The target is an RNA polymerase sigma factor from Alicyclobacillus, possibly just one domain of it.

Target sequence: MDISMDAATATEHLFEQYKHEVYRYARYALGSSSEAEDVVQEVFIKVLRNWERFRGDSSPKTWLWTIVRSCIADRGRKRKRQRVEVEMNDNLDGYGSYHDTGTLEMEDSLRRLPQAHREVIVLRILQDWSVADTAQILDWSESKVKTTLHRAVTTLRKQMEDEEGRGSVHGLREH

Starting nanobody, numbered sequentially along the chain: QVQLQESGGGLVQPGGSLRLSCAASGTDFPIEFMGWYRQAPGKERELVASISDVGFTLYAESVEGRFTISRDNVKNTLYLQMNSLKPEDTAMYYCRDVMTDSWGQGTQVTVSS

The predicted pose of the binder on its target:
Amino acid sequence: MDISMDAATATEHLFEQYKHEVYRYARYALGSSSEAEDVVQEVFIKVLRNWERFRGDSSPKTWLWTIVRSCIADRGRKRKRQRVEVEMNDNLDGYGSYHDTGTLEMEDSLRRLPQAHREVIVLRILQDWSVADTAQILDWSESKVKTTLHRAVTTLRKQMEDEEGRGSVHGLREH
Amino acid sequence: QVQLQESGGGLVQPGGSLRLSCAASGTDFPIEFMGWYRQAPGKERELVASISDVGFTLYAESVEGRFTISRDNVKNTLYLQMNSLKPEDTAMYYCRDVMTDSWGQGTQVTVSS
């Protein structure tokens, strides 16, 4: 992608290339398909407004993800003010994914994690961002990225062990 | 330092099957999260499937129902059973230890009629 293109052309290219990945990230972070759709719209409006200020200090994809993270952070603040509960995502199991119980258990376990733990898992594991890029997206040191990922995985493992010890656990989908 | 070596790639007809393996060495502990990723020419690398040391899995939508990830914690070996292969599955497949950000060199899978 040529960073010298105008804002409208750049926005169209980034939208067509990344809209589905942005949606998927937002869905995991927020736990709601409808909020994720809104985040996609908000992200690309911000891309359009801010493209001319992008100096190429990072890749356009990395820059895009800093905008994605900002939009998600704004949503977290709105939910606190409105006391909106985090909804179970009804579209995660509409395809019959409950037949692959391990996949559903991972997604449900991610929803129970603190948002920072979910975000670092999604960036590092699901989307395979490097430590350096993840640090830039989250505005963390690389050391904090590594430490937080380790804590998130440890917490996720402990949640899964507790669920096995109790049988049925809130937030898991049982068939 | 974890070292990863993939094997099992090859040329296969549409509808066929392959089984990929990834041997991990350089650690005495089960790796907490391992995954298979793929990259087709001219495309970005994408997750295919991942698995935790307790057996929880995540699959890309494009492979769900056709691919199965598994692991042997004693041998520190990761597997990917690939069934009902399609031309769009053609890619270089990489094994990854997520926690250390270690990658194998990849194994080529080519699906062509």
């Amino acid at each position: 992608m040529d960073i010298s293109m105008d804002a409208a052309t750049a926005t169209e290219h980034l939208f067509e290339q990344y809209k589905h990945e942005v949606y998927r990230y937002a869905r995991y972070a927020l736990g709601s398909s409808s909020e994720a759709e809104d985040v996609v719209q908000e992200v690309f409006i911000k891309v359009l407004r801010n493209w001319e200020r992008f100096r190429g200090d990072s890749s356009p994809k990395t820059w895009l993800w800093t905008i994605v993270r900002s939009c998600i952070a704004d949503r977290g603040r709105k939910r606190k003010r409105q006391r909106v509960e985090v909804e179970m995502n009804d579209n995660l199991d509409g395809y019959g994914s409950y037949h692959d119980t391990g996949t559903l258990e991972m997604e449900d376990s991610l929803r129970r994690l603190p948002q920072a733990h979910r975000e670092v898992i999604v960036l590092r594991i699901l989307q395979d961002w490097s430590v350096a890029d993840t640090a830039q997206i989250l505005d963390w040191s690389e050391s904090k990225v590594k430490t937080t990922l380790h804590r998130a995985v440890t917490t996720l493992r402990k949640q899964m062990e507790d669920e096995e010890g109790r049988g049925s656990v809130h937030g898991l989908r049982e068939h | 330092q974890v070292q990863l070596q993939e094997s099992g790639g090859g040329l296969v007809q549409p509808g066929g099957s392959l089984r990929l393996s990834c041997a991990a060495s350089g650690t005495d502990f089960p790796i907490e999260f391992m995954g298979w990723y793929r990259q087709a020419p001219g495309k970005e690398r994408e997750l295919v499937a991942s698995i935790s040391d307790v057996g929880f899995t995540l699959y890309a939508e494009s492979v769900e129902g056709r691919f199965t990830i598994s692991r042997d914690n004693v041998k520190n070996t990761l597997y990917l059973q690939m069934n009902s292969l399609k031309p769009e599955d053609t890619a270089m497949y990489y094994c990854r230890d997520v926690m250390t950000d270690s990658w194998g060199q990849g194994t080529q899978v080519t699906v062509s009629s």

Every structure and outcome here reflects how a prediction model sees the interface, and none comes from a laboratory measurement.

## D101W in CDR3

Per the model, D101W probably impairs recognition of the target, and severely. In the starting design, the binder's D101 forms a salt bridge with the target's R124. Tryptophan is bulky and uncharged, so it cannot keep that pairing, and the variant yields no reliable arrangement of the complex. Losing the charge is a plausible cause. We keep the aspartate.

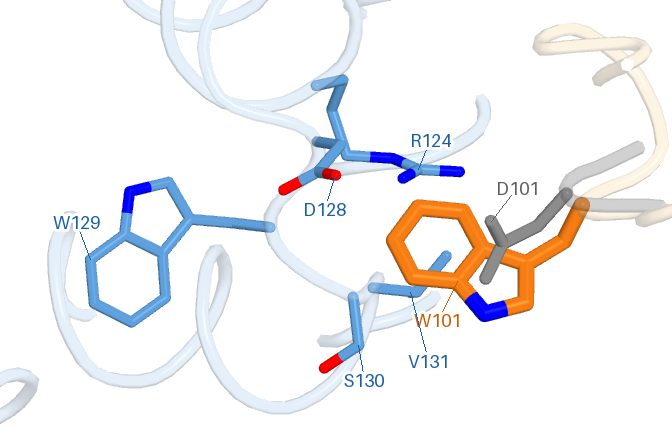
D101W overlaid on the earlier design's pose near target R124, W129 and S130, with the old side chain gray, the new one orange and the target's residues blue. Here and below, any dashes link polar atoms that lie close in one sampled model; only those that persist from model to model count as bonds in the text.

## F33L in CDR1

With F33L on the binder, predicted affinity rises sharply over the starting design. The phenylalanine rests against the target's I125 and V153, whereas leucine touches only I125, and the binder shifts position. Its L47 now reaches target I125, its F56 reaches R157 and its L58 reaches L156. In exchange, binder D53 loses its salt bridge to R157, V98 leaves I125 and M99 leaves H150.

We can infer that the smaller hydrophobic side chain lets neighboring binder residues settle more comfortably onto the target's helices. This variant becomes the current lead.

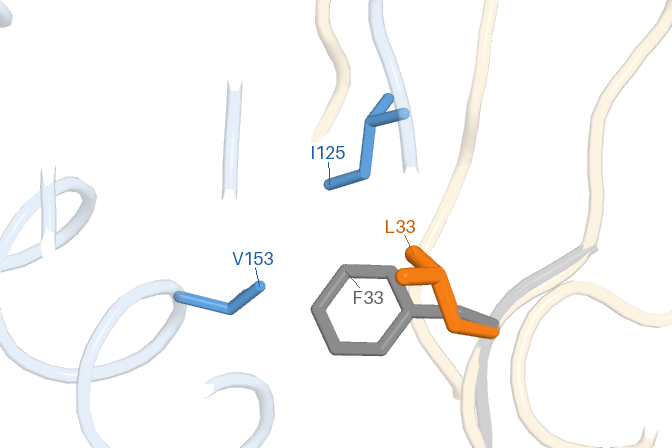
F33L beside target I125 and V153, with the old binder overlaid on the new pose.

## D101F in CDR3

In terms of predicted binding, D101F is a large step backward from the current lead. In the shifted pose, the binder's D101 lies against target S130 and no longer shows the salt bridge. Even so, with phenylalanine here the model cannot place the binder with confidence. Either the ring's bulk or the missing charge could be responsible.

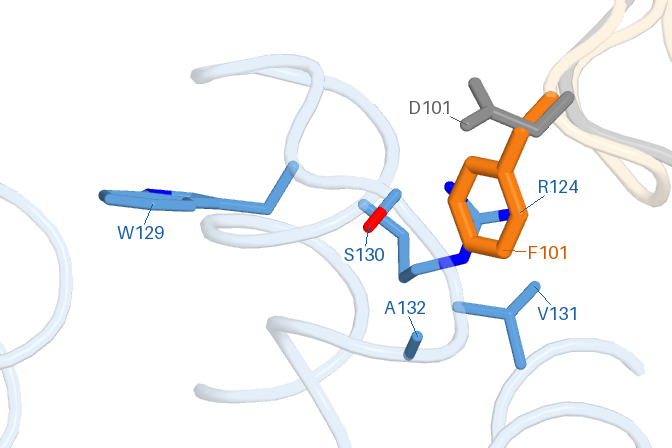
D101F overlaid on the earlier design's pose, near target R124, W129, S130 and V131.

## D101S in CDR3

D101S is computed to be strongly unfavorable for binding. Serine is small and polar, and should fit where the binder's aspartate meets target S130, yet no dependable complex emerges. Bulk alone therefore seems unable to explain the sensitivity of this position.

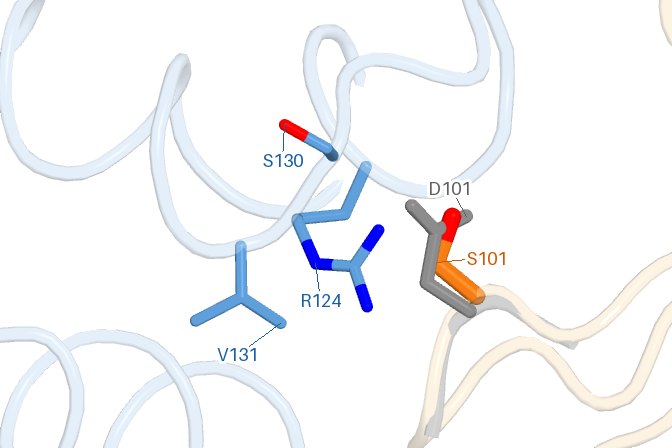
D101S overlaid on the earlier design's pose, near target R124, S130 and V131.

## R96K in CDR3

For R96K, the predicted outcome is a large loss of affinity. The binder's R96 lies against target D128 and hydrogen bonds to the backbone of R124, D128 and W129, despite sitting near R124's positive charge. Lysine keeps that repulsion and forms a salt bridge with D128, but makes none of the backbone bonds.

The pose shifts as well. Binder R45 loses its own salt bridge to D128, F56 leaves R157 and L58 leaves L156. Binder D53 pairs with R157 again, and F56 and M99 pick up target S109 and H150. Arginine's flat guanidinium group, with its several hydrogen bond donors, appears to offer something that charge alone cannot.

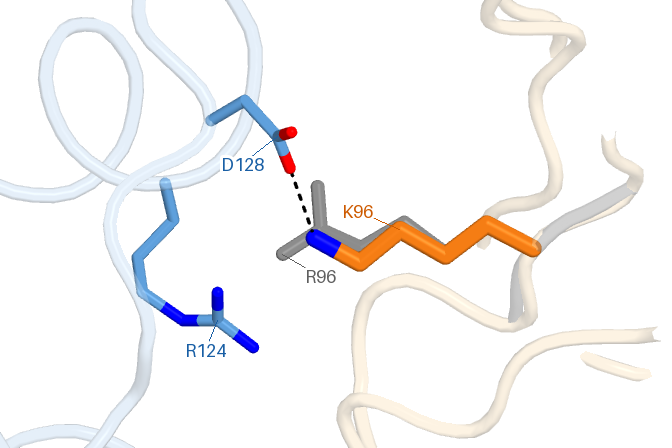
R96K beside target R124 and D128, with the old binder overlaid on the new pose.

## R96Y in CDR3

Modelled binding deteriorates sharply after R96Y, and the variant finds no trustworthy position on the target. Tyrosine's single hydroxyl on a rigid ring is probably a poor stand-in for the arginine's bonds to the backbone of target R124, D128 and W129.

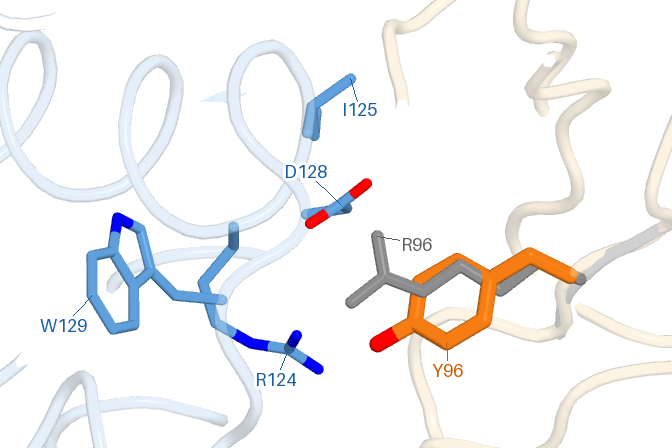
R96Y overlaid on the earlier design's pose, near target R124, I125, D128 and W129.

## D101Y in CDR3

According to the model, D101Y is likely to weaken recognition of the target greatly. The aspartate's contact with target S130 gives way to a complex that cannot be confidently placed. Tyrosine offers a hydroxyl but no negative charge, and it fares as the other aromatic residues do here.

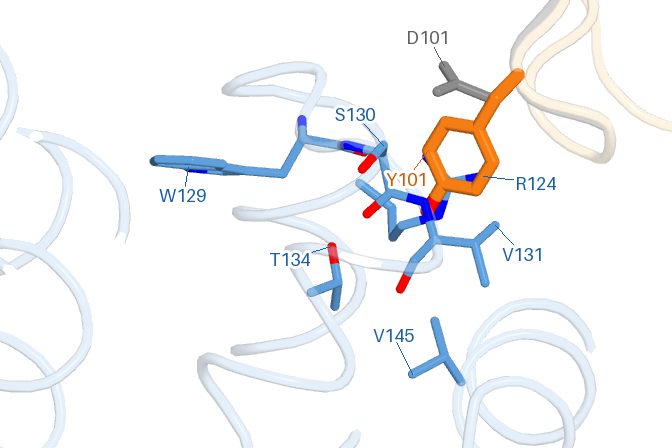
D101Y overlaid on the earlier design's pose, near target R124, W129, S130 and V131.

## E32I in CDR1

The E32I variant has lower predicted affinity than the current lead. The binder's glutamate both touches target H150 and hydrogen bonds to it, while isoleucine can only touch it. The pose moves, with binder E44 gaining a hydrogen bond to target Y18, M99 reaching H150 and L58 coming off L156. The histidine seems better served by a polar partner at this position, so E32 stays.

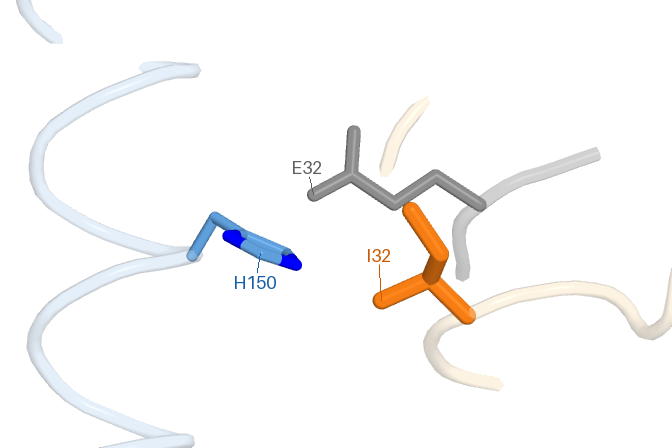
E32I next to target H150.

## R96D in CDR3

As far as predicted binding goes, R96D is a major setback, with no credible pose for the complex. Aspartate is short and cannot donate the hydrogen bonds that arginine gives the target's backbone. Reversing the charge could ease repulsion from target R124, but it would also put one acid next to another, the target's D128.

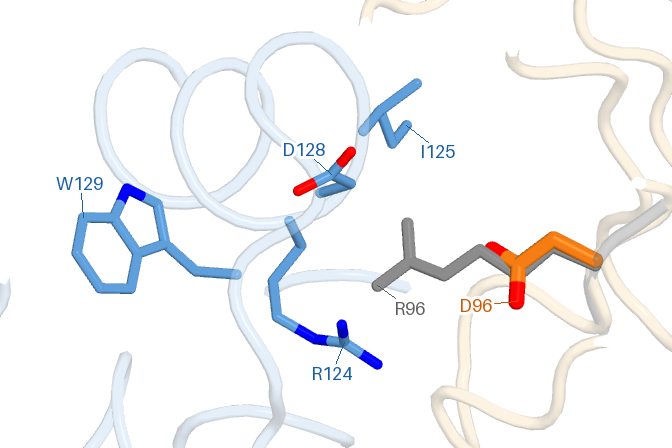
R96D overlaid on the earlier design's pose, near target R124, I125, D128 and W129.

## S50N in CDR2

S50N comes out of the computation as highly unfavorable. The binder's serine only grazes target I125, yet with asparagine the model cannot settle on a complex. Such a faint contact does not explain so large an effect. Perhaps the longer, polar amide fits badly beside the hydrophobic isoleucine.

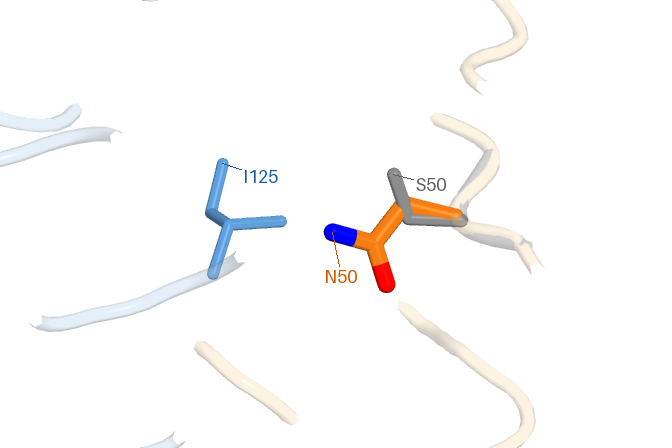
S50N overlaid on the earlier design's pose, next to target I125.

## L58I in CDR2

The prediction for L58I is a gain of affinity. The binder's leucine leans on target L156, whereas isoleucine meets M106 and L172. The two side chains have the same size and similar hydrophobicity, so the benefit presumably comes from shape, with the branch nearer the backbone turning the side chain toward different nonpolar partners. The current lead is now F33L/L58I.

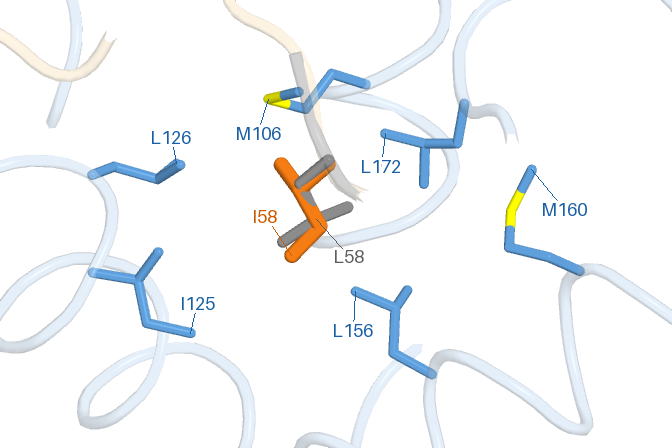
L58I among target M106, I125, L126, L156 and L172.

## D101N in CDR3

After D101N, computed binding falls far below that of the current lead, and the binder's placement becomes uncertain. Asparagine is nearly the same shape as aspartate and could in principle lie against target S130 just as well. Its main difference is the missing negative charge, which every replacement here lacks. That charge may help offset the nearby arginines, target R124 and binder R96, though the contacts do not establish this.

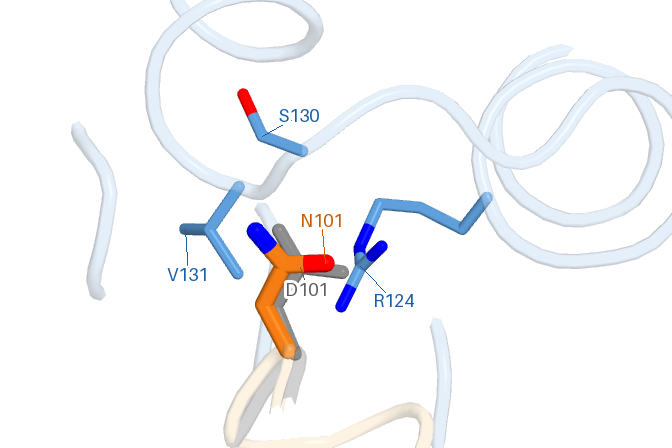
D101N overlaid on the earlier design's pose, near target R124, S130 and V131.

## I58V in CDR2

Per the model, I58V probably does serious harm to recognition of the target. Valine keeps isoleucine's branching but is one carbon shorter, and the variant has no well-defined pose. The binder's I58 reaches target M106 and L172, and leucine also supports a complex, so the site seems to need the reach of those larger side chains.

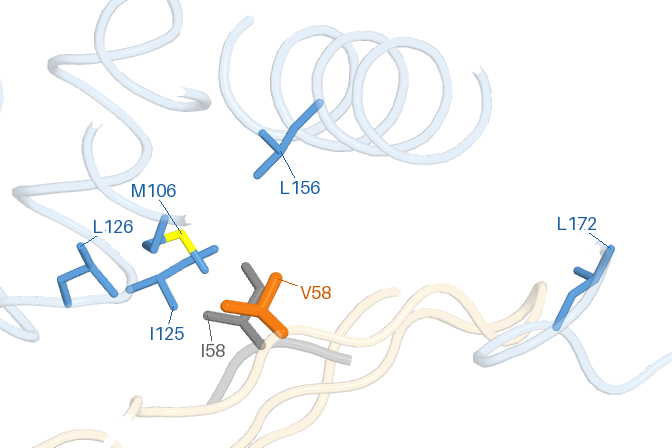
I58V among target M106, I125, L126, L156 and L172.

## F56Q in CDR2

With F56Q on the binder, expected affinity drops steeply relative to the current lead. The phenylalanine spreads across target V153, L156, R157 and M160, a largely hydrophobic helix face. With glutamine, no convincing complex forms in the model. A flexible polar side chain probably cannot replace the ring's broad nonpolar surface.

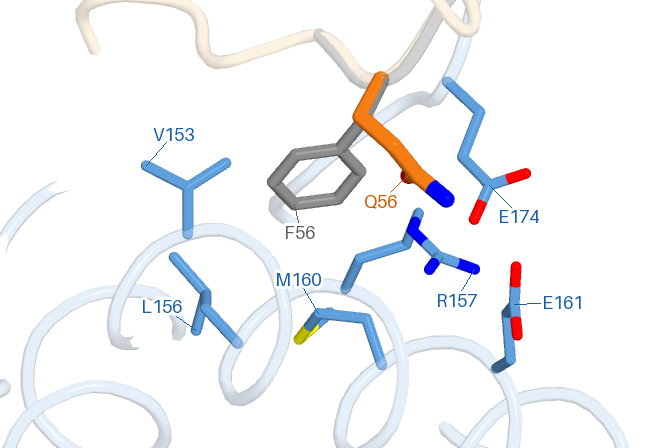
F56Q overlaid on the earlier design's pose, near target V153, L156, R157 and M160.

## V54F in CDR2

In terms of predicted binding, V54F is an improvement over the current lead. The binder's valine hardly reaches target R157, but phenylalanine covers V153, L156, R157 and M160. Its neighbor F56 gives up R157 and picks up target S109. Binder E32 moves its packing from H150 to V153, E44 gains a hydrogen bond to Y18, and L47 leaves I125.

The likely gain is that two rings now share this hydrophobic surface and cover more of it. We carry F33L/V54F/L58I forward.

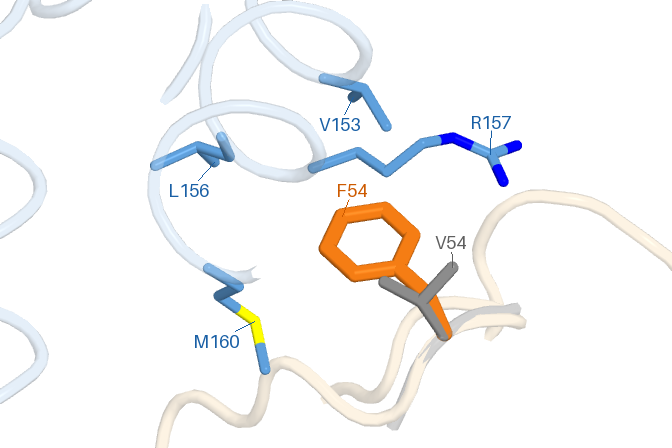
V54F against target V153, L156, R157 and M160, with the old binder overlaid on the new pose.

## S50T in CDR2

S50T has essentially no effect on computed binding. Threonine's extra methyl group turns the serine's glancing touch on target I125 into real packing, and binder E64 gains contact with target D100 and a hydrogen bond to the backbone of G102. These additions bring no net benefit. The site appears to accept a compact hydroxyl side chain, unlike the longer amide, and the current lead keeps serine.

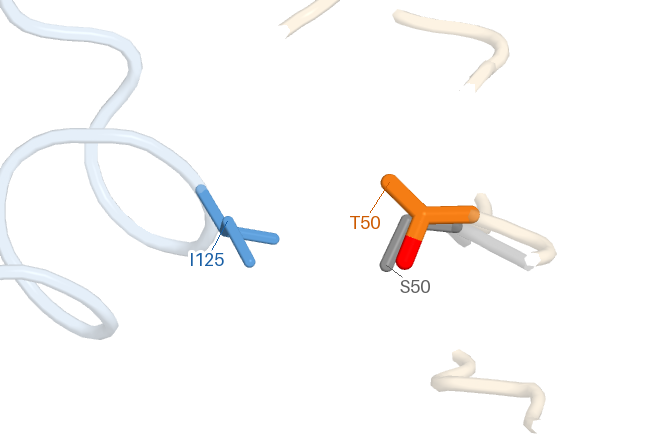
S50T next to target I125.

## F54Y in CDR2

For F54Y, the model predicts a loss of affinity. Of the phenylalanine's partners on the target, V153, L156, R157 and M160, tyrosine retains only R157. Binder E32 also leaves V153, and F56 leaves S109. The added hydroxyl is probably hard to bury against this nonpolar surface and draws the ring away from it. Phenylalanine stays.

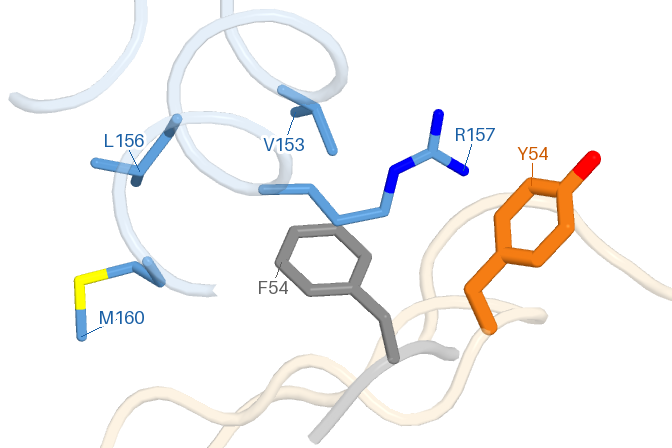
F54Y beside target V153, L156, R157 and M160.

## R96P in CDR3

Predicted binding worsens greatly after R96P. In the current lead, the arginine hydrogen bonds to the backbone of target R124 and lies against D128, while proline makes no consistent contact with the target. Binder W103 also loses its contact with D128, I58 with I125, and E44 its packing on Y18. New contacts from binder E64 to target D100 and T103, and from V98 to I125, do not compensate. Like the other replacements here, proline lacks the guanidinium group, and it may also distort the loop.

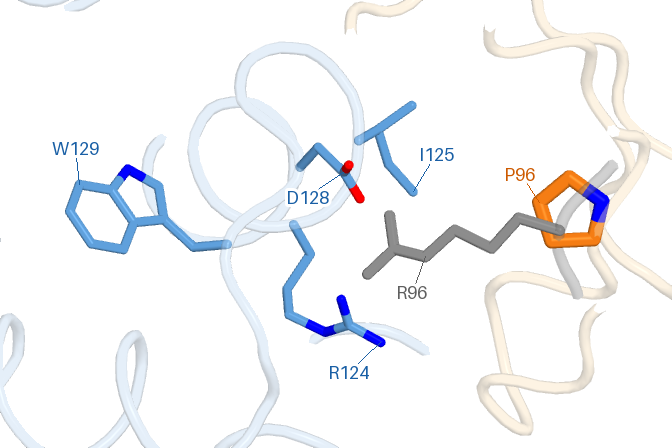
R96P near target R124, I125, D128 and W129.

## What this target wants

The best design overall is F33L/V54F/L58I, with a confidently modelled interface and far better predicted binding than the starting nanobody.

Final sequence: QVQLQESGGGLVQPGGSLRLSCAASGTDFPIELMGWYRQAPGKERELVASISDFGFTIYAESVEGRFTISRDNVKNTLYLQMNSLKPEDTAMYYCRDVMTDSWGQGTQVTVSS

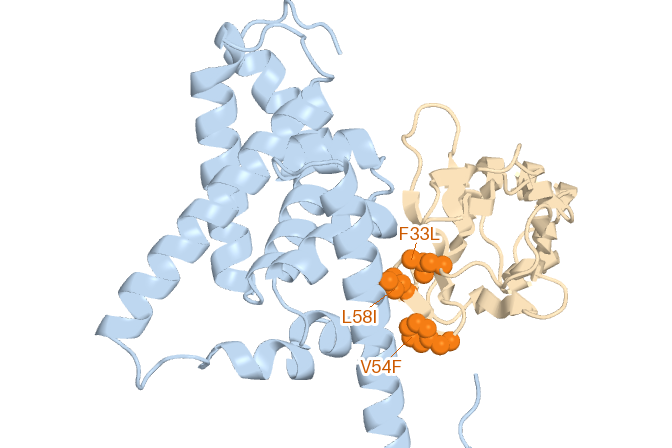
The whole final complex, with the target pale blue, the binder pale orange and the side chains that differ from the start as orange spheres.

The predictions favor well-fitted hydrophobic side chains against the target's helices. Binder F54 and F56 together cover target V153, L156, R157, M160 and S109, and a more polar residue at either position is disfavored. Leucine is preferred to phenylalanine at binder position 33, against target I125. Isoleucine suits position 58, where it finally rests on target M106, I125 and L126, and valine appears too short.

Around target R124 and D128, the predictions favor specific polar chemistry. Binder position 96 calls for arginine, which bonds to the target's backbone, and even lysine does not substitute. Position 101 calls for aspartate over every neutral residue tried, although it has no steady target contact in the final model. Glutamate at binder position 32 supplies a hydrogen bond to target H150, and position 50 takes serine or threonine but not asparagine.

Other binder contacts are present but untested by substitution. Y37, R45 and W103 gather around target D128, E44 meets Y18 and K61, L47 rests on L126, V98 bonds through its backbone to R124, and M99 lies against L149 and H150.

Overall, the predictions favor keeping R96, D101 and E32, filling the nonpolar surface by shape as well as size, and avoiding polar groups where the two CDR2 rings meet the helix.